Interviewer: What are the two sequences?

The target, a tail fiber assembly protein from Enterobacterales: MKLTDENKRKPVITLHSIMEGSSSITQVFYDEDGDWQFFDSEIISETDYMVVGVNQIISVDNSLLFLPDMSLGEKVQRTSKSGGWEKF

The starting nanobody, numbered sequentially rather than by an antibody scheme: QVQLQESGGGLVQPGGSLRLSCAASGSTSSIRAIGWYRQVPGKERELVATIWRSGIRAFADSARGRFTISRGNAKNTVYLQMNNLKPEDTAVYYCWSSVRDRGYSETWGQGTQVTVSS

Co-folded model of the target and the binder:
Amino acid sequence: MKLTDENKRKPVITLHSIMEGSSSITQVFYDEDGDWQFFDSEIISETDYMVVGVNQIISVDNSLLFLPDMSLGEKVQRTSKSGGWEKF
Amino acid sequence: QVQLQESGGGLVQPGGSLRLSCAASGSTSSIRAIGWYRQVPGKERELVATIWRSGIRAFADSARGRFTISRGNAKNTVYLQMNNLKPEDTAVYYCWSSVRDRGYSETWGQGTQVTVSS
Repeated sequence: MKLTDENKRKPVITLHSIMEGSSSITQVFYDEDGDWQFFDSEIISETDYMVVGVNQIISVDNSLLFLPDMSLGEKVQRTSKSGGWEKF
Repeated sequence: QVQLQESGGGLVQPGGSLRLSCAASGSTSSIRAIGWYRQVPGKERELVATIWRSGIRAFADSARGRFTISRGNAKNTVYLQMNNLKPEDTAVYYCWSSVRDRGYSETWGQGTQVTVSS
């Protein structure tokens, strides 16, 4: 599944810190249910979870256009916002 | 197919609480997520809260800390508990679900009016 092929309003899971710009996306999950999760590599507090649309997360980070085609249950990471995506 | 029916809307004073319900029927095993959007006239629908099949619950910034979302015992009903309501929470609230059955699709409820006014 390519993120850019999803419905633009589909809800995705991210973090308040990512949406406000105090953190950056370094981990992306396409889980077994076909749901997207966008995290930094930090320990996550439950109160930091935020729901946004697919178009909103791409708007915050245009480098998501370079995500590989992902199969159910796959996860990728990078060391920085300018780095390449690697399965892990 | 999945059908969604909202209930629990109404008039409430600022600082008050309401609980919205969304009952899902039909092919409910195909549901991946159930959530709530709201719409003020002249504006686009905005996300409020979503509960995923995994059990993760997440909220839009406007709902953070004031709203909670939960499933009923039968798991085909989702509740939005809205506390400390403000006049800016006045909107039509829509239940929404994502469905995966040979492809992605969405289902919307008819909406329920929430009015927060003194």

Where do they meet?

Designer: The site includes the target's strand residues P11, I13 and Y49 through V52, bordered by basic R9 and K10 and acidic D33 and D35. The nanobody covers it with CDR2, nearby framework and parts of CDR1 and CDR3. Every structure and outcome here is a computed prediction, not a measurement.

Interviewer: What comes of the first candidate, D101L in the nanobody's CDR3?

Designer: It is strongly favored by the calculation and becomes the running best. Neither side chain holds a steady target contact, so any benefit seems indirect. Elsewhere, the binder's R32 and R64 gain salt bridges to the target's D35 and D48, while bonds to the target's R9 disappear.

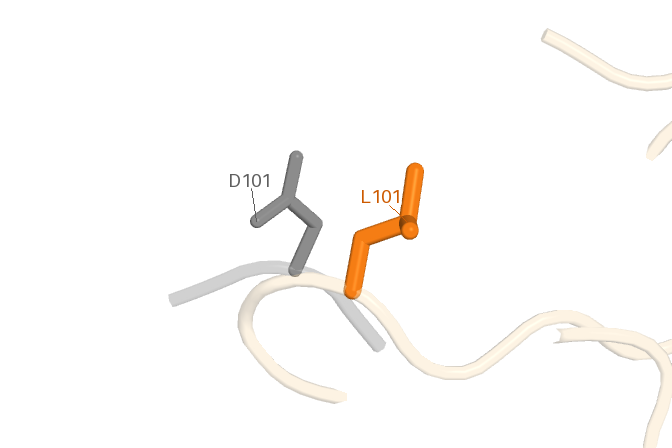
D101L, with no target residue near enough to draw; close-ups show old side chains in gray, new ones in orange and target residues in blue. Only one of the repeated predictions is pictured each time, with dashes for its possible hydrogen bonds; some don't hold up in repeat predictions, and the text doesn't count them.

Interviewer: And W52F with R57P, both in CDR2?

Designer: The pair is predicted to be very damaging, leaving no reliable pose. W52 lies against the target's P11, I13 and D35, and R57 pairs with its E46. Proline removes that charge and constrains the backbone, but the blame cannot be divided.

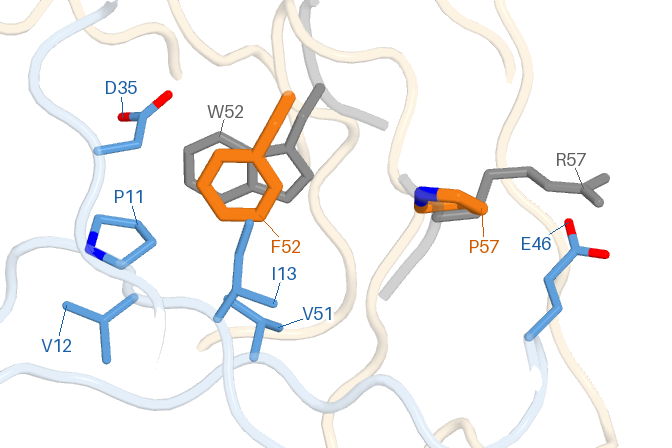
W52F and R57P with the target's P11, I13, D35 and E46.

Interviewer: What about R32N in CDR1 with R53L in CDR2?

Designer: The calculation disfavors them. The arginines form salt bridges with the target's D35 and D33, respectively. Asparagine keeps a hydrogen bond to D35, while leucine makes no lasting contact. Losing positive charge beside this acidic patch may be the cost.

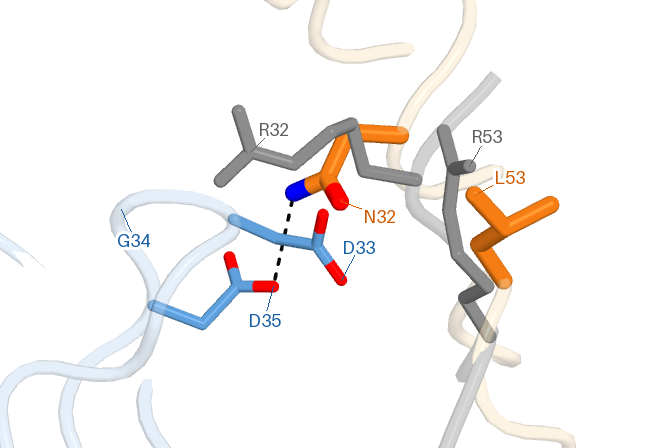
R32N and R53L beside the target's D33, G34 and D35.

Interviewer: How does A58L fare in CDR2?

Designer: It is heavily disfavored, and the complex cannot be placed with confidence. Alanine nestles against the target's Y49, M50 and V51, where leucine probably lacks room.

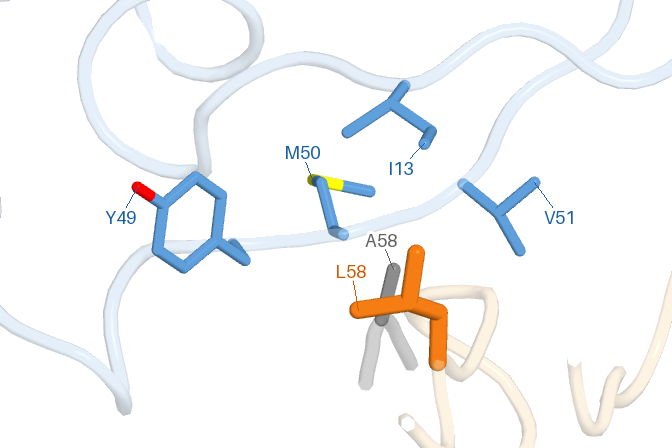
A58L with the target's Y49, M50 and V51.

Interviewer: What does W96R do at the base of CDR3?

Designer: The predicted damage is severe, with no dependable pose. Tryptophan rests on the target's P11. Arginine trades that ring contact for a positive charge near the target's K10, plausibly a poor match.

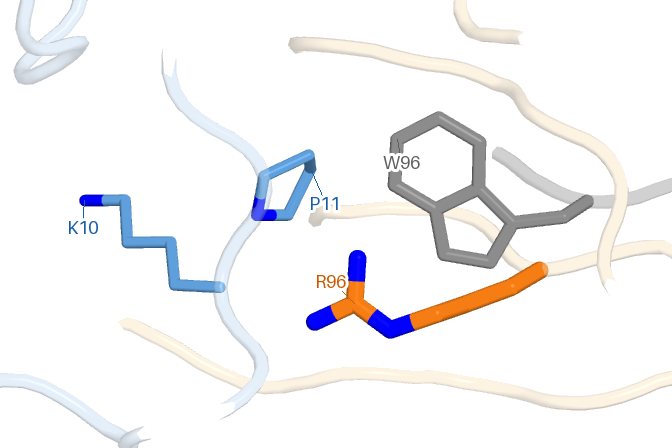
W96R near the target's K10 and P11.

Interviewer: And W52E in CDR2?

Designer: This is strongly disfavored too, and the binding geometry becomes uncertain. Glutamate would take an aromatic surface away from the target's P11 and I13 and bring negative charge toward its D35, either of which could hurt.

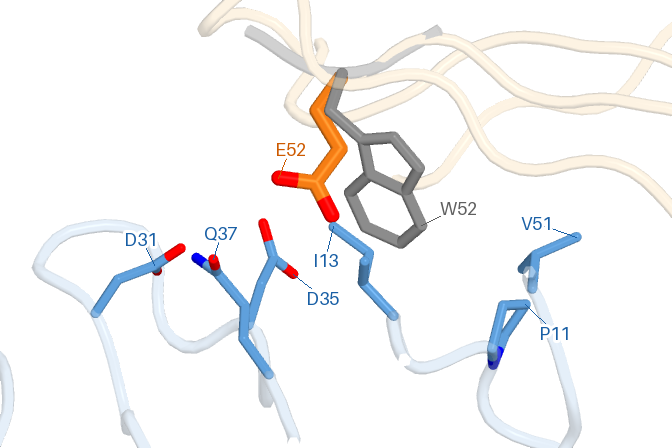
W52E laid onto the earlier design's pose, with the target's P11, I13 and D35.

Interviewer: What happens with the CDR2 neighbors A58Y and F59N?

Designer: Together they are predicted to be highly damaging. Tyrosine touches the target's M50 and V51 but loses Y49, and position 59 gives up its backbone hydrogen bonds to the target's Y49 and V51. Asparagine has the same backbone groups, so this suggests a displaced segment.

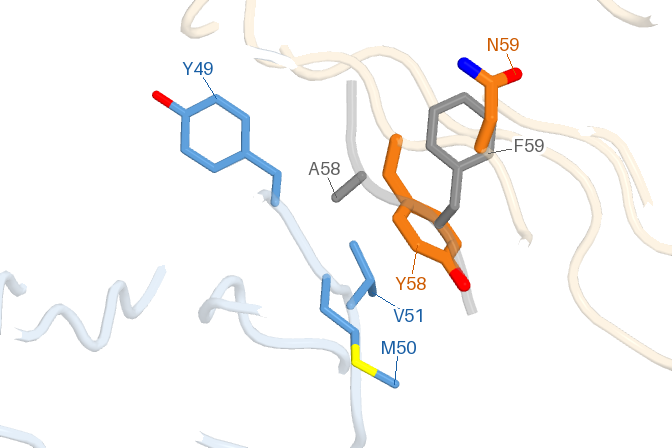
A58Y and F59N along the target's Y49, M50 and V51.

Interviewer: How about R32K in CDR1 with Y104N in CDR3?

Designer: The calculation comes down heavily against them and finds no convincing pose. Lysine retains charge but not arginine's hydrogen-bonding geometry at the target's D33 and D35. Asparagine removes the ring lying against its K10 and P11. Either could matter.

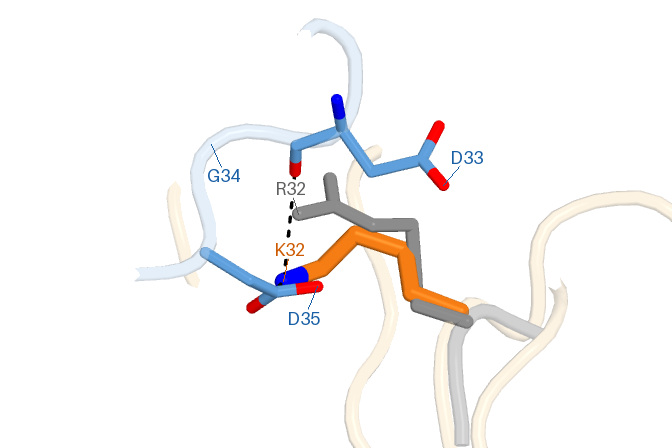
R32K beside the target's D33, G34 and D35.

Interviewer: What follows from F59W in CDR2?

Designer: It is sharply disfavored. The backbone bond to the target's V51 survives, but the one to Y49 goes, as does the salt bridge from the binder's R32 to the target's D35. The larger ring may disturb the seating in this design.

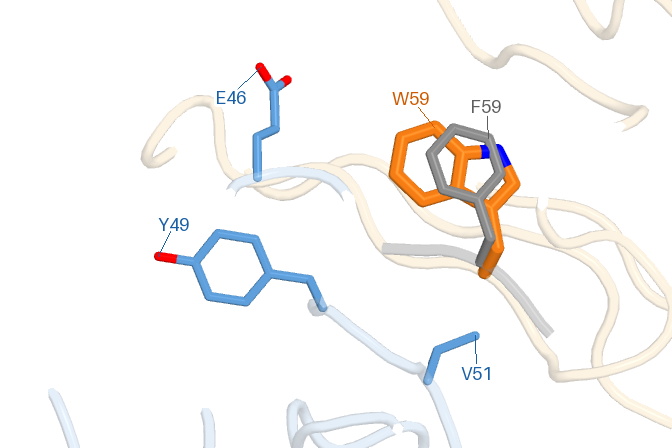
F59W with the target's E46, Y49 and V51.

Interviewer: And R32Y in CDR1 alongside W96L in CDR3?

Designer: That candidate is predicted to be very damaging, without a trustworthy pose. It removes both a charge at the target's D33 and D35 and a broad ring over its P11, and their effects cannot be separated.

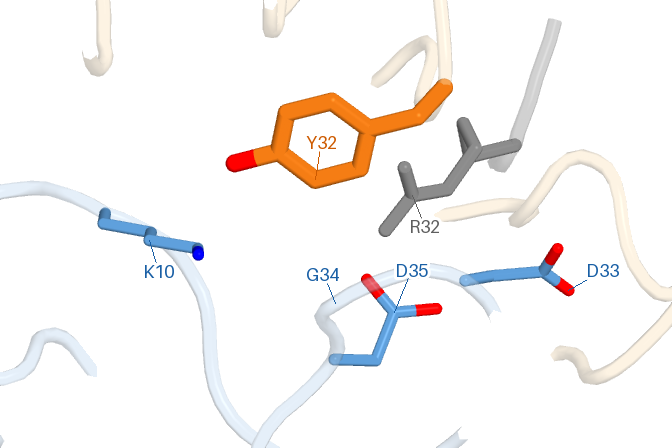
R32Y near the target's K10, D33 and D35.

Interviewer: Where does W52S in CDR2 with Y104F in CDR3 land?

Designer: It is strongly disfavored, and no pose is credible. Serine is probably too small to cover the target's P11 and I13, whereas phenylalanine sheds only a hydroxyl. I suspect the serine, though it is not isolated.

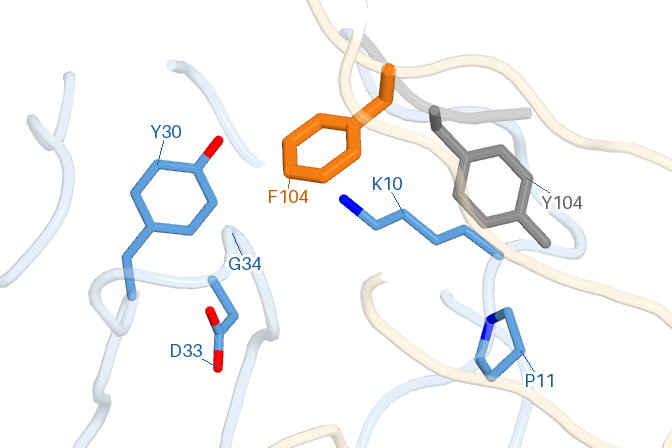
Y104F with the target's K10, P11 and D33.

Interviewer: What about Y104F with T50V in CDR2?

Designer: This pair is predicted to be advantageous and joins D101L in the running best. Valine keeps threonine's contact with the target's V51, swapping a hydroxyl for a methyl that should suit this nonpolar neighbor. F104 still meets the target's K10 and P11 and adds N7. The binder's E106 gains a salt bridge to the target's R9, while R32 and R53 lose theirs. Neither replacement earns sole credit.

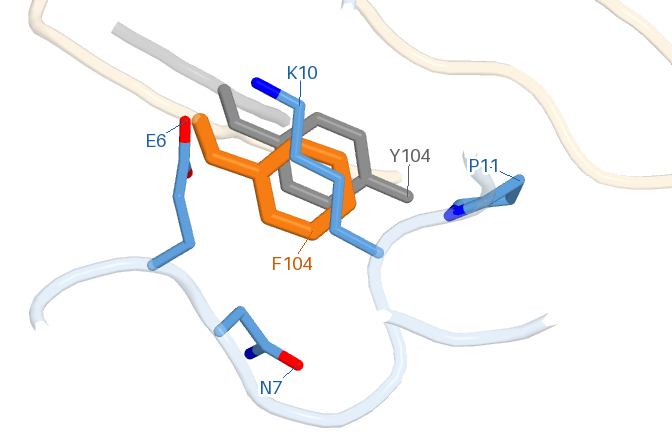
Y104F with the target's N7, K10 and P11.

Interviewer: How does R32Q fare in CDR1?

Designer: The calculation strongly disfavors it. Glutamine still touches the target's D33 but loses the hydrogen bond to its backbone. Since this replacement comes alone, it points to arginine's reach, charge or bonding geometry as important.

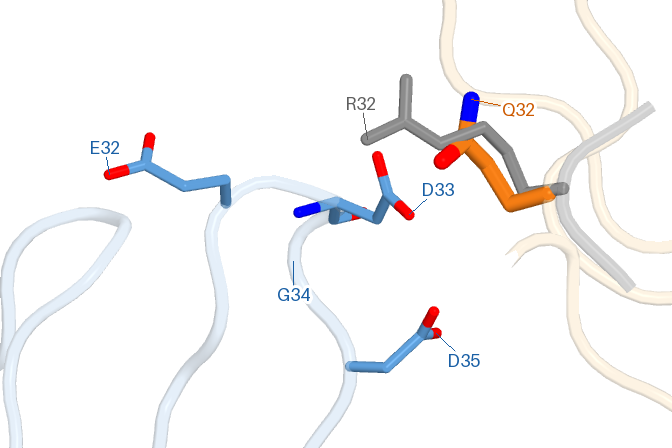
R32Q beside the target's D33, G34 and D35.

Interviewer: And W52F in CDR2 with R100Y in CDR3?

Designer: They are favored, and both enter the running best. Phenylalanine preserves tryptophan's contacts with the target's P11, I13, D35 and V51. R100 only grazes the target's D33 and tyrosine has no steady partner, but the binder's R53 regains its salt bridge there. Credit remains shared. The result makes proline the likelier culprit in the earlier W52F pair, although the background differs.

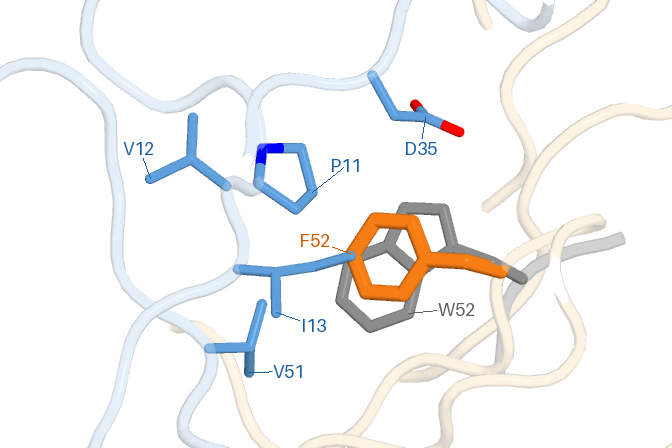
W52F with the target's P11, I13, D35 and V51.

Interviewer: What do F52L and F59W do together in CDR2?

Designer: They are predicted to be tolerated, with essentially no change, so the running best stays. Leucine holds the target's I13 and D35 but loses P11 and V51. W59 keeps the backbone bond to V51, and the binder's R57 gains a salt bridge to the target's E46. The cost of F59W evidently depends on context.

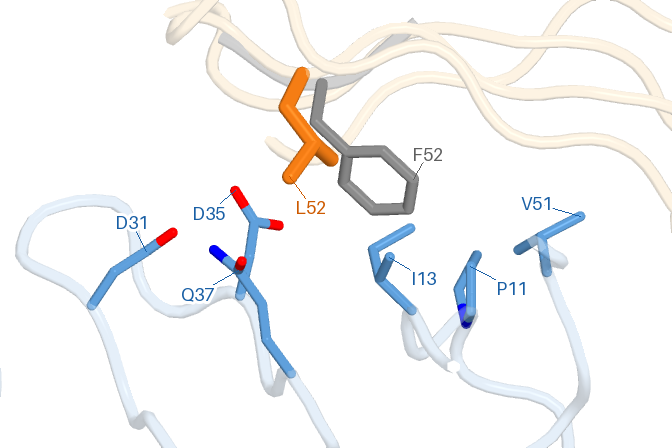
F52L with the target's P11, I13, D35 and V51.

Interviewer: What about I56L, also in CDR2?

Designer: It is disfavored. Both isomers touch the target's I13 and Y49, but the binder's F52 loses contact with the target's P11. Isoleucine's branching may help arrange the neighboring side chains.

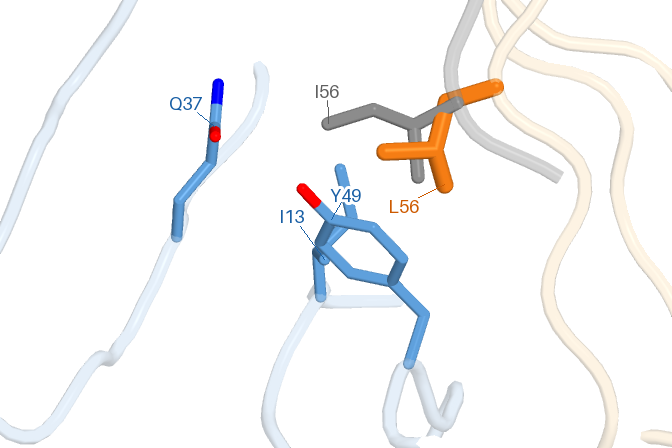
I56L with the target's I13, Q37 and Y49.

Interviewer: And A58Y on its own?

Designer: It is predicted to be severely damaging. Tyrosine still reaches the target's Y49, M50 and V51, but the pose shifts. The binder's L47 leaves the target's P11 and V52, and V50 leaves its V51. As with leucine, excess bulk is the likely cause.

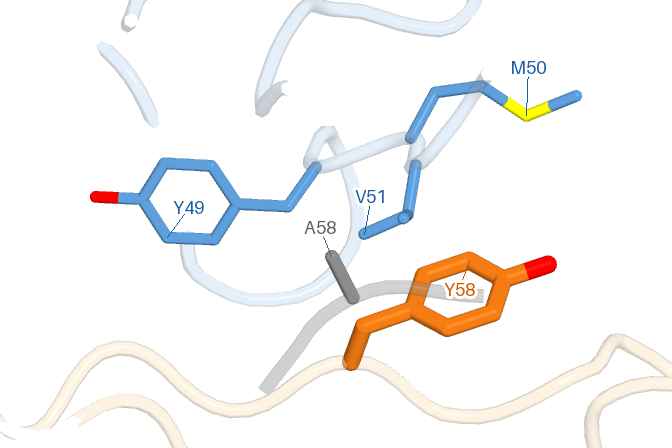
A58Y against the target's Y49, M50 and V51.

Interviewer: Which design is best overall?

Designer: The one carrying T50V, W52F, R100Y, D101L and Y104F. It is strongly favored over the start, with a confidently predicted interface.

Its sequence is: QVQLQESGGGLVQPGGSLRLSCAASGSTSSIRAIGWYRQVPGKERELVAVIFRSGIRAFADSARGRFTISRGNAKNTVYLQMNNLKPEDTAVYYCWSSVYLRGFSETWGQGTQVTVSS

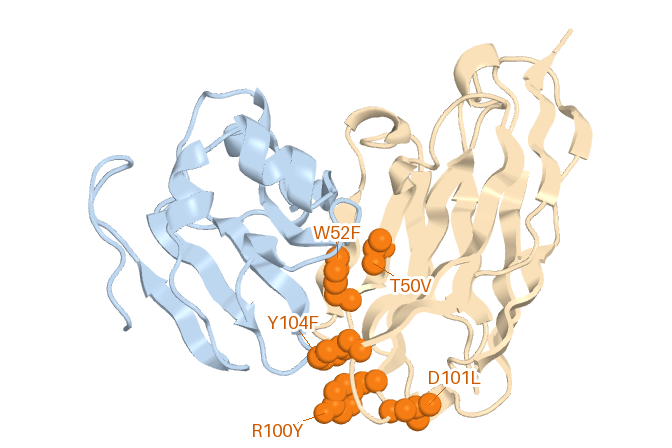
The final complex, with the target pale blue, the binder pale orange and side chains that differ from the start as orange spheres.

Interviewer: What does this target want from a binder?

Designer: The predictions favor a close nonpolar fit over the target's P11, I13 and Y49 through V52. The binder supplies it with L47, V50, isoleucine at 56, tiny alanine at 58, tryptophan at 96 and a sizable hydrophobe at 52, phenylalanine in the best design. F59 anchors the backbone to the target's V51.

At the edge, they favor arginine at binder position 32, and probably 53, facing the target's acidic D33. The binder's F104 ends up beside the target's D33 and G34, and leucine is favored over aspartate at 101 despite no steady contact. The things to avoid are bulk at 58, acidic or small polar residues at 52, positive charge at 96, loss of arginine at 32 and probably proline at 57.